Mutating a Minibinder Against an Acetyl-CoA Carboxylase

The target was a sequence from a putative protostome acetyl-CoA carboxylase: MSQGMINNRSLEKDFTVASPEEFVKRFKGTRVINKVLIANNGIAAVKCMRSIRRWSYEMFKFERSIRFVVMVTPEDLKANAEYIKMADHYVPVPGGANNNNYANVELILDIALRCQVQVRI

The starting design was a minibinder of 92 residues: GTTVRVEIRRRDGRPDLAIIEITDDSGEEIHVPIDLDDLVDQDEVAELLAEALEELGVDPASLSDGSIDLVSSDPDAAALARRVMEIIRAAR

Co-folded model of the target and the binder:
């Protein structure tokens, strides 16, 4: 019990970054992170990816040195939402309330493991 | 076998998004979105496709020309599908 709980908490701590600004502070000058899951949509996702790509160019001279995976609901796909075009890969997720997708921690962790993502924002 | 599907999405009657879907033998899928409103960089598309194939554990050399499935009769979809296949052949 305690080993599993400790491992889960360690994974969440090392895995989750609250903002693009925190991402830059934590991983400044490193190339060990190359794939990031954006567990958000809309303009917040767009701004996040643009900010990290600008930083990636300044640090590594390659704007797309970090790959983005986004979670796409049926509603956003039907609407052809702008953040989809900015991602390198996407994973279809259930629509509706945030508990079904962007607030569903178990789903997010499952996607991160399957897609070999090191960090989620 | 592994399949590659190309779907064109439209906005205001114009193609603006291509979705390249790669599905392995087990039914696992990766979706690669391509922004058709911007200039499409062939080298970048090739890298994205190679990464997606690697993530599924698929050797590009194992793919055949018959692996691409078009979901539209749109001439833009057919042209993109041929380009995707050319990129995959080059990655072999």
């Amino acid at each position: 019990m305690s080993q599993g709980m400790i491992n889960n908490r360690s994974l969440e701590k090392d895995f989750t970054v609250a903002s693009p600004e925190e991402f830059v502070k934590r991983f400044k000058g490193t190339r060990v992170i190359n794939k990031v899951l954006i567990a958000n949509n809309g303009i917040a996702a767009v701004k996040c990816m643009r900010s990290i790509r600008r930083w990636s160019y300044e640090m590594f001279k390659f704007e797309r040195s970090i790959r983005f995976v986004v979670m796409v609901t049926p509603e956003d796909l039907k609407a052809n939402a702008e953040y989809i075009k900015m991602a390198d890969h996407y994973v279809p997720v259930p629509g509706g309330a945030n508990n079904n997708n962007y607030a569903n921690v178990e789903l997010i962790l499952d996607i991160a493991l399957r897609c070999q993502v090191q960090v989620r924002i | 076998g592994t399949t590659v599907r190309v779907e064109i999405r439209r906005r205001d009657g114009r193609p603006d998004l291509a979705i390249i879907e790669i599905t392995d033998d087990s039914g696992e899928e990766i979706h690669v979105p391509i922004d058709l409103d911007d200039l499409v960089d062939q080298d970048e598309v090739a890298e994205l496709l190679a990464e997606a194939l690697e993530e599924l554990g698929v050797d590009p050399a194992s793919l055949s020309d018959g692996s691409i499935d078009l979901v539209s009769s749109d001439p833009d979809a057919a042209a993109l599908a041929r380009r995707v296949m050319e990129i995959i052949r080059a990655a072999r």

The site centred on a target strand carrying His89, Tyr90 and Pro92, with the helical residues Leu77, Ile84 and Lys85 nearby. The binder's third strand paired with this strand, while its first helix presented glutamates to the target's Lys35, Arg64 and Arg67. All structures and binding outcomes described here were computed, not measured. Each variant was made from the best design so far, called the template, and compared with it.

The first variant combined Asp16 to Arg, Pro33 to Leu and Glu47 to Leu. Asp16, in the second strand, had hydrogen-bonded to target Asn80 and paired with Lys85. Pro33, in the third, had nestled against target Ile84 and residues 87 to 90, and helical Glu47 had paired with target Arg67. In simulations, the variant bound far less favorably than the template. No reliable pose emerged. Removing acids that faced positive charges was plausibly costly, but no single mutation could be blamed.

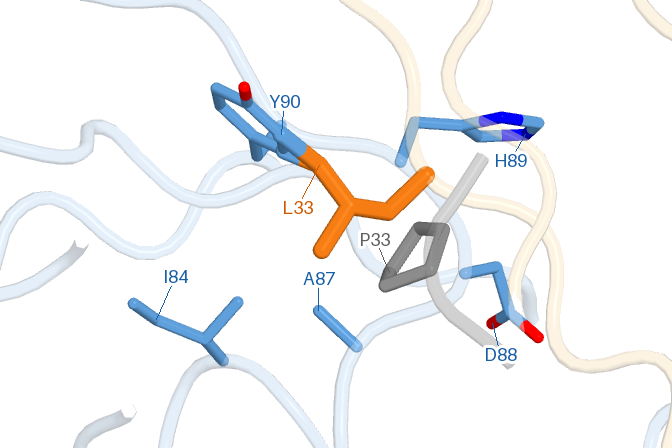
Pro33 to Leu beside target Ile84, Ala87, Asp88, His89 and Tyr90, with the old side chain gray, the new one orange and target residues blue. Dashes in these pictures mark polar contacts in a single prediction; the text goes by what most predictions agree on, which may be fewer bonds.

Asp38 to Glu lengthened a loop residue that had no lasting contact with the target. With this mutation, binding was predicted to be comparable. Glu38 also stayed clear of the target and kept the same charge, which probably explained the tolerance. The template was retained.

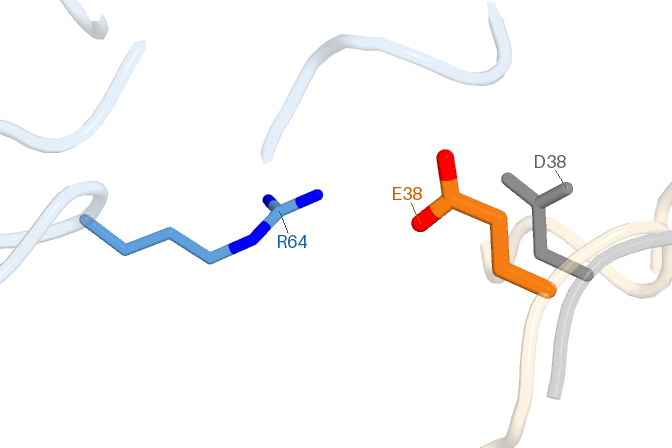
Asp38 to Glu, shown with target Arg64.

Ile88 to Val shortened a residue in the binder's second helix that made no steady target contact. The prediction classed it as strongly affinity-reducing. The complex could not be modelled with confidence. Interface contacts did not explain this, although removing even a methyl group can loosen a small protein's internal packing.

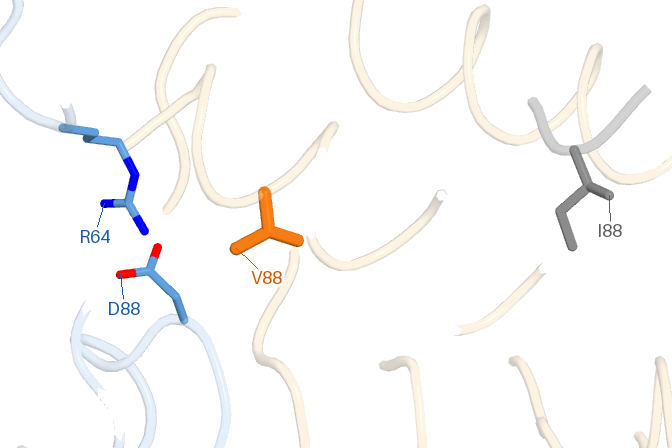
Ile88 to Val, overlaid on the template's pose, with target Arg64 and Asp88.

Leu48 to Arg changed a first-helix residue that had rested against target Arg67 and Asp88. The variant showed essentially unchanged predicted binding and was not adopted. Arg48 found no steady partner. Binder Asp16 lost its salt bridge to target Lys85, Ile30 and Glu44 lost packing on target His89 and Arg64, and Asp37 approached the like-charged target Glu82. Evidently the leucine's packing was dispensable.

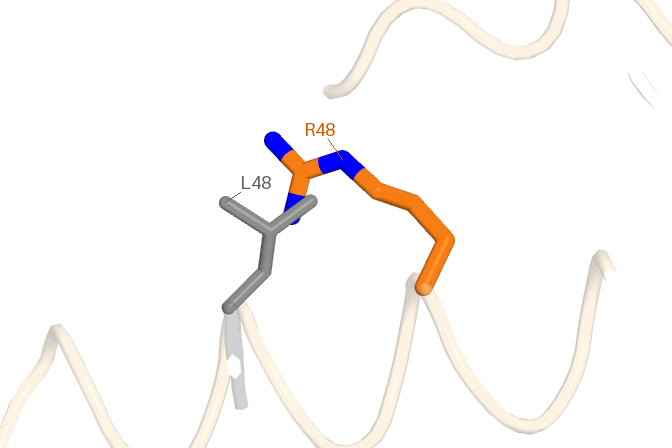
Leu48 to Arg, with the old binder overlaid on the new pose.

Pro33 to Asp, Glu44 to Asp and Glu55 to Arg were made together. Pro33 had occupied the patch around target Ile84 and Tyr90, while Glu44 and Glu55, in the first helix, had formed salt bridges with target Arg64 and Lys35, respectively. The simulated variant bound far less favorably than the template. Its placement was uncertain. An acid in a largely nonpolar patch, a shortened reach toward Arg64 and a positive charge facing Lys35 could each have contributed.

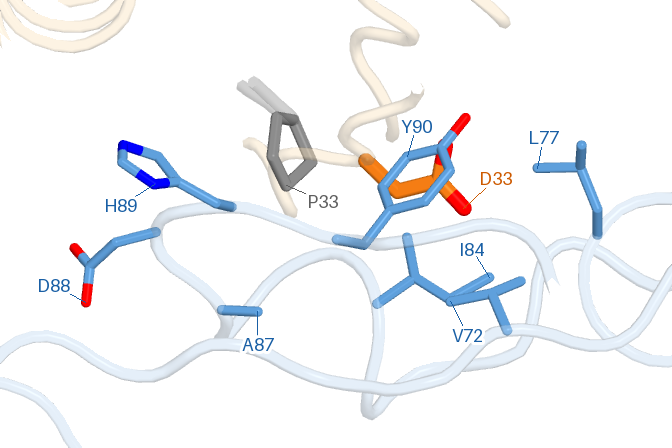
Pro33 to Asp, overlaid on the template's pose, amid target Leu77, Ile84, Ala87, Asp88, His89 and Tyr90.

Arg9 to Tyr replaced a first-strand residue that had lain against target Leu77 and hydrogen-bonded to its backbone. With this mutation, binding was expected to be much poorer. No dependable pose was found. Arginine carries hydrogen-bond donors at the end of a long, flexible chain, and a rigid ring probably could not reach the backbone in the same way.

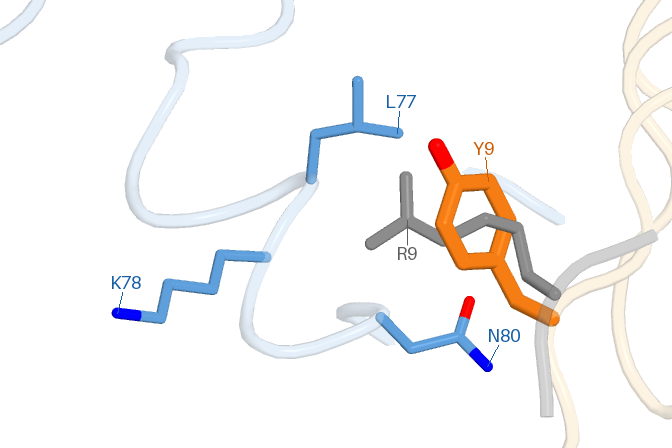
Arg9 to Tyr, overlaid on the template's pose, near target Leu77, Lys78 and Asn80.

Leu48 to His put a polar ring in place of the leucine lying against target Arg67 and Asp88. It was classed as affinity-neutral in the prediction, and the template stayed. His48 hydrogen-bonded to target Arg64, while binder Glu47 lost its salt bridge to Arg67. The gain and loss may have offset each other at a position that had also tolerated arginine.

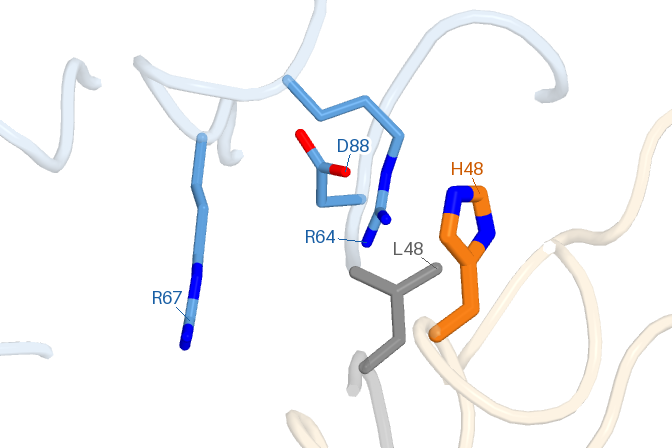
Leu48 to His, with target Arg64, Arg67 and Asp88.

Another variant joined Arg9 to Val, Arg11 to Trp and Ile19 to Asn. The arginines, both in the first strand, had hydrogen-bonded to the backbone of target Leu77 and Asn80, respectively, and Ile19, in the second strand, had touched target Tyr90. The variant showed much poorer predicted binding. It had no well-defined pose. Losing the donor at position 9 might have sufficed, but the effects of the other mutations could not be separated.

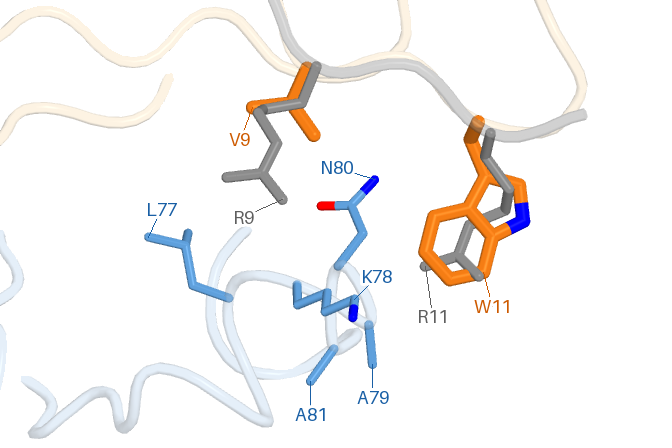
Arg9 to Val and Arg11 to Trp, overlaid on the template's pose, beside target Leu77 through Ala81.

Leu17 to Trp was combined with Pro33 to Gly and Glu47 to Asp. Leu17, in the second strand, had leaned on target Asn80 and Lys85, Pro33 on the Ile84 and Tyr90 patch, and Glu47 had paired with target Arg67. In simulations, this variant bound far less favorably than the template. It could not be placed reliably. Tryptophan may have crowded the site, glycine left a gap, or aspartate fallen short of Arg67.

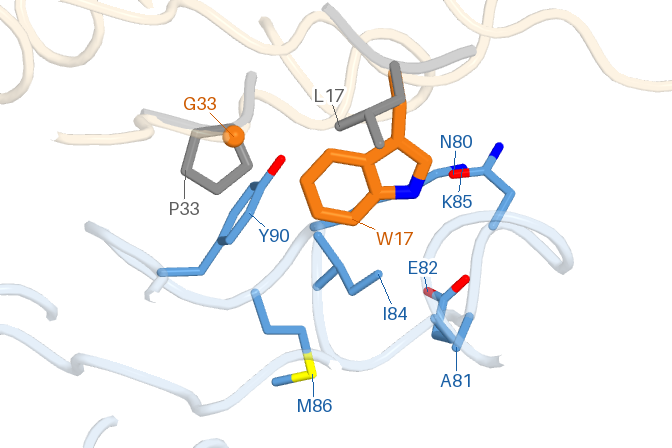
Leu17 to Trp and Pro33 to Gly, overlaid on the template's pose, with target residues including Asn80, Ile84, Lys85 and Tyr90.

Arg9 to Phe changed only the residue that hydrogen-bonded to the backbone of target Leu77. Binding was expected to be much poorer with this mutation. The model offered no trustworthy pose. Phenylalanine has no side-chain donor, and together with the tyrosine result this suggested that aromatic bulk could not replace arginine's polar reach.

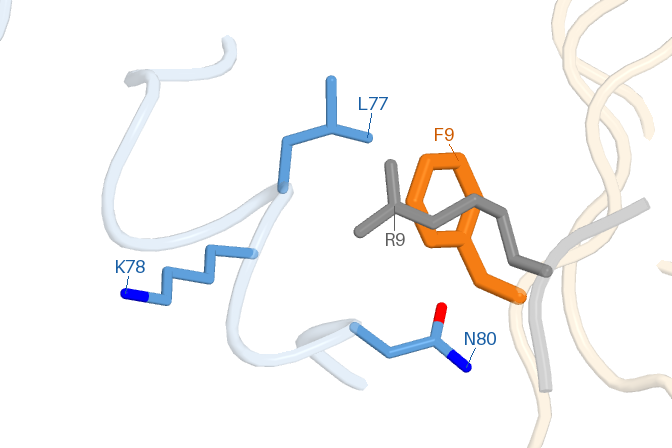
Arg9 to Phe, overlaid on the template's pose, near target Leu77, Lys78 and Asn80.

His31 to Trp altered the third strand where it paired, backbone to backbone, with target Tyr90. The histidine had also lain against Tyr90 and Pro92. The mutation was predicted to be strongly affinity-reducing. No convincing complex formed. The larger ring may have fitted poorly enough to disturb the strand pairing.

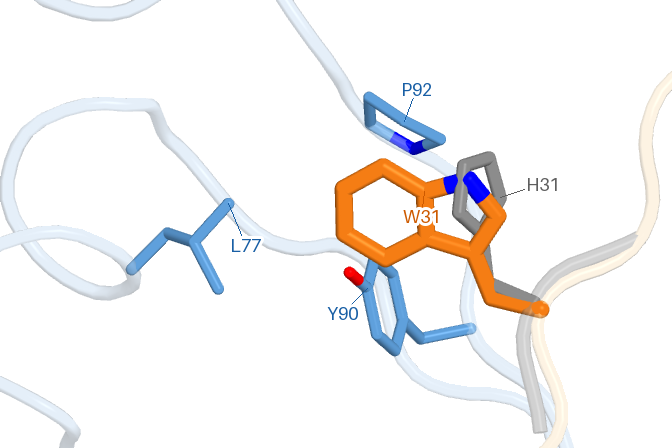
His31 to Trp, overlaid on the template's pose, with target Leu77, Tyr90 and Pro92.

Asp35 to Glu, Leu48 to Ile and Glu51 to Val came as a set. Asp35, in the third strand, had formed a salt bridge with target Lys85. In the first helix, Leu48 had touched target Arg67 and Asp88, and Glu51 had paired with Arg67. The variant showed poorer predicted binding. Glu35 and Val51 touched Lys85 and Arg67 without forming salt bridges, Ile48 only grazed target Arg64 and Asp88, and binder Glu47 gained contact with target Phe62. The lost charge pairs were a likely cause, though neither was tested alone.

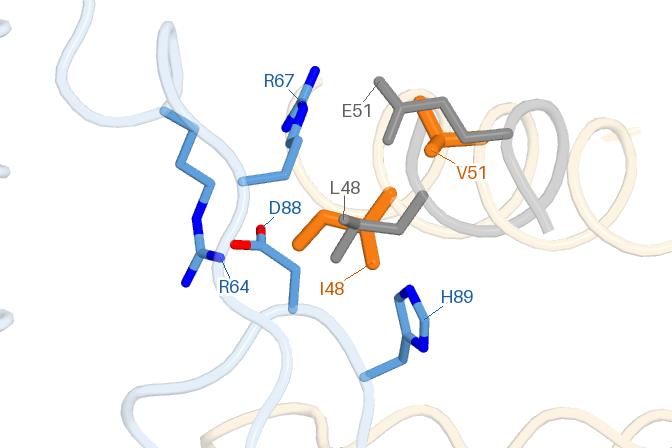
Leu48 to Ile and Glu51 to Val, with target Arg64, Arg67, Asp88 and His89.

His31 to Leu placed an aliphatic side chain where the ring had met target Tyr90 and Pro92. The simulated variant bound far less favorably than the template. Its pose was unresolved. Since leucine and tryptophan both fared badly, size alone seemed insufficient as an explanation, and the position probably favored a compact, polar ring.

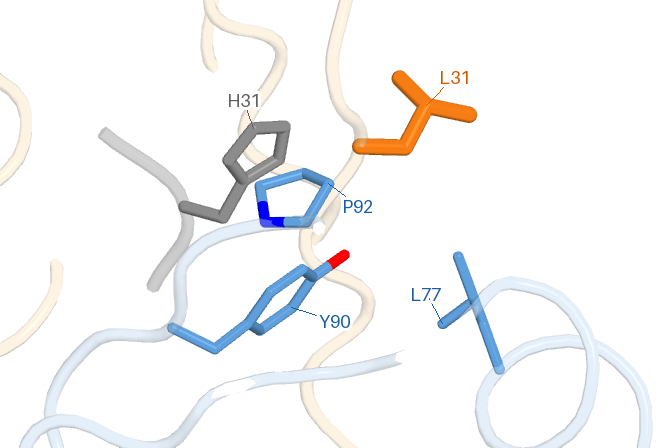
His31 to Leu, overlaid on the template's pose, with target Leu77, Tyr90 and Pro92.

Ala52 to Trp enlarged a first-helix residue that had no steady target contact. With this mutation, binding was predicted to be poorer. Trp52 reached target Asp88 and His89, but binder Glu47 lost its salt bridge to Arg67, and Glu44 and Leu48 lost packing on target Arg64 and Arg67. The bulky ring apparently made its own contacts at the expense of the rest of the helix.

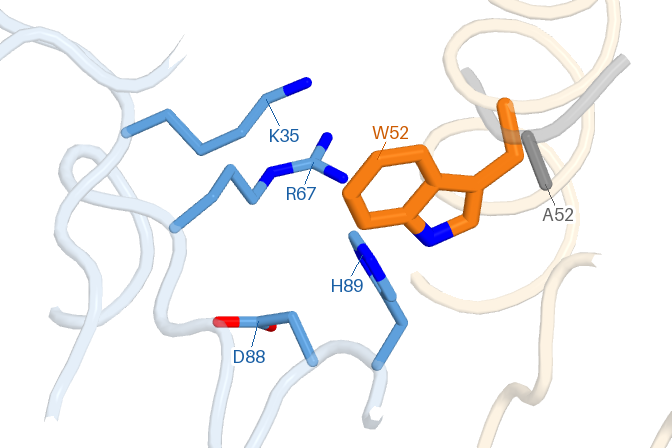
Ala52 to Trp, with target Lys35, Arg67, Asp88 and His89.

Ala77 to Val added bulk in the binder's second helix, at a residue with no lasting target contact. The prediction classed it as affinity-enhancing, and the variant became the template. Val77 did not engage the target either. However, binder Glu29 now touched target Pro92, His31 gained a hydrogen bond to Tyr90, and Leu48 made a backbone hydrogen bond with His89, while Arg11 lost its bond to the backbone of target Asn80. The effect was presumably indirect, perhaps through altered packing within the binder.

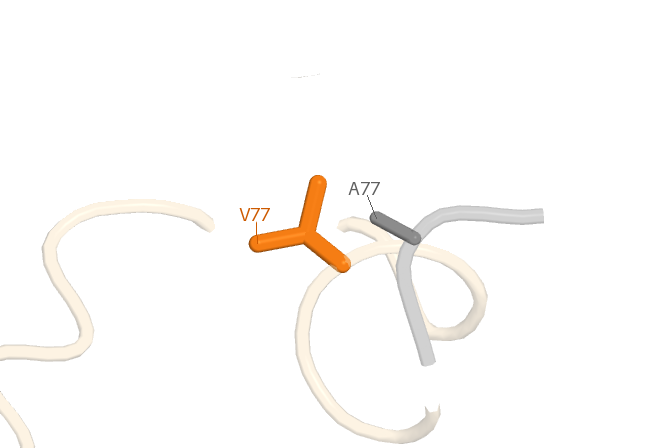
Close-up of Ala77 to Val in the binder.

Arg9 to Phe was then made on the new template, where the arginine still touched target Leu77 and bonded to its backbone. The variant showed much poorer predicted binding. Once more there was no reliable pose, so the apparent need for arginine persisted alongside Val77.

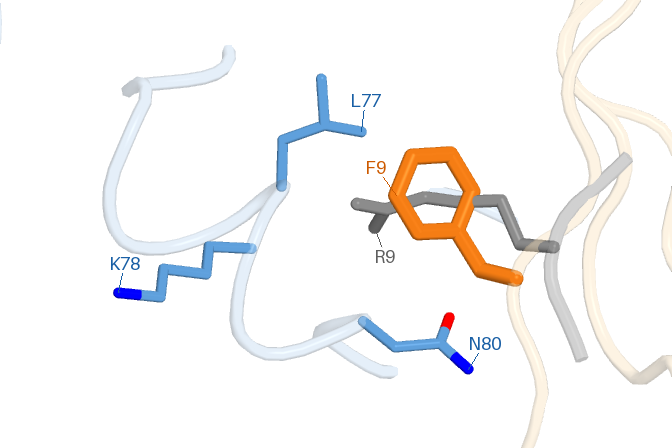
Arg9 to Phe, with target Leu77, Lys78 and Asn80.

Glu29 to Asp shortened the third-strand residue that lay against target Pro92. In simulations, the variant bound far less favorably than the template. Asp29 no longer held that contact. Binder His31 lost its added hydrogen bond to Tyr90, and Leu48 lost its contacts with target His89 and Arg67. The return of the Arg11 bond to target Asn80, and packing by Ile19 and Pro33 on target Leu77 and Asp88, did not compensate. Because charge was conserved, side-chain length probably mattered.

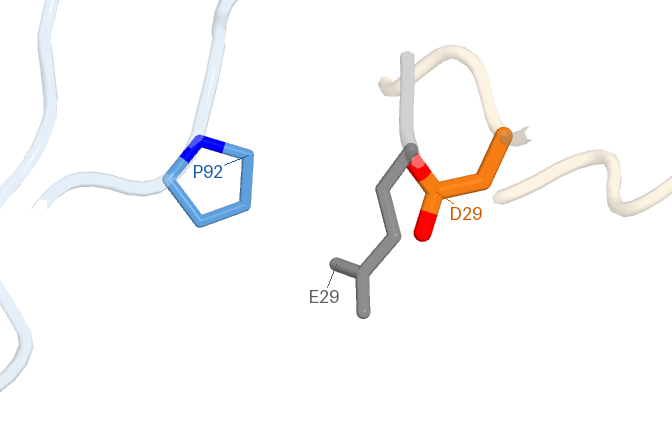
Glu29 to Asp, with target Pro92.

Asp24 to Ser, in the second strand, was combined with the loop mutations Asp38 to Glu and Leu70 to Ser. None of the old residues had steadily touched the target. With these mutations, binding was predicted to be better, and this variant became the template. The new side chains also made no steady contact. Binder Asp16 gained a backbone hydrogen bond with target Lys85, Glu44 met target Phe62 but lost its salt bridge to Arg64, and Pro33 left target His89. Glu38 had been neutral alone on the earlier template, so the serines may have contributed, but the contacts revealed no clear mechanism.

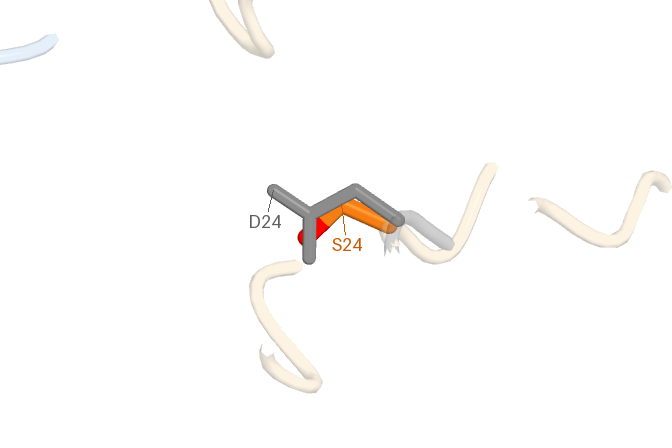
Close-up of Asp24 to Ser in the binder.

Glu28 to Ile changed a third-strand residue that touched target Arg114 and formed a salt bridge with it. The mutation was predicted to be affinity-neutral and was not kept. Ile28 still lay against Arg114, while binder Glu44 and Leu48 lost packing on target Phe62 and Arg67. This salt bridge seemed to add little beyond simple contact.

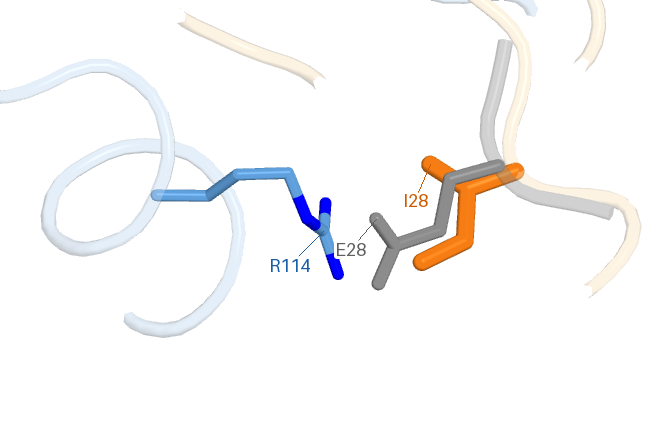
Glu28 to Ile, with target Arg114.

The best design therefore carried Asp24 to Ser, Asp38 to Glu, Leu70 to Ser and Ala77 to Val. It had a confidently modelled interface and was predicted to bind far better than the starting design.

Its sequence was: GTTVRVEIRRRDGRPDLAIIEITSDSGEEIHVPIDLDELVDQDEVAELLAEALEELGVDPASLSDGSIDSVSSDPDVAALARRVMEIIRAAR

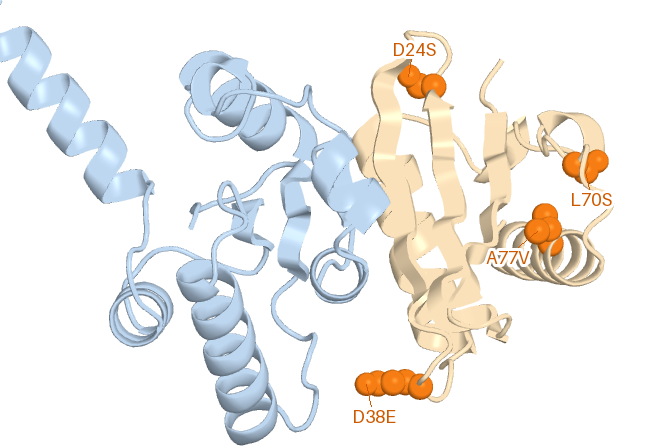
The whole final complex, with the target pale blue, the binder pale orange and the side chains that differ from the start as orange spheres.

Overall, the predictions favored a binder strand paired with the target at Tyr90. Single mutations gave the clearest support to histidine at binder position 31, glutamate at 29 reaching target Pro92, and arginine at 9 bonding to the backbone of target Leu77. Proline at 33 and acids facing the target's Lys85 (Asp16, Asp35, Asp37), Arg67 (Glu44, Glu47, Glu51) and Lys35 (Glu55) also appeared worth keeping, although the evidence came only from modelled contacts and combined mutations.

Binder position 48 tolerated polar replacements, and position 28 tolerated isoleucine. The predictions disfavored aromatic rings at 9, tryptophan or leucine at 31, tryptophan at 52, and shortening Glu29 or Ile88. Both predicted gains came from residues without steady target contact, which suggested preserving the contacting side chains and cautiously adjusting the scaffold behind them.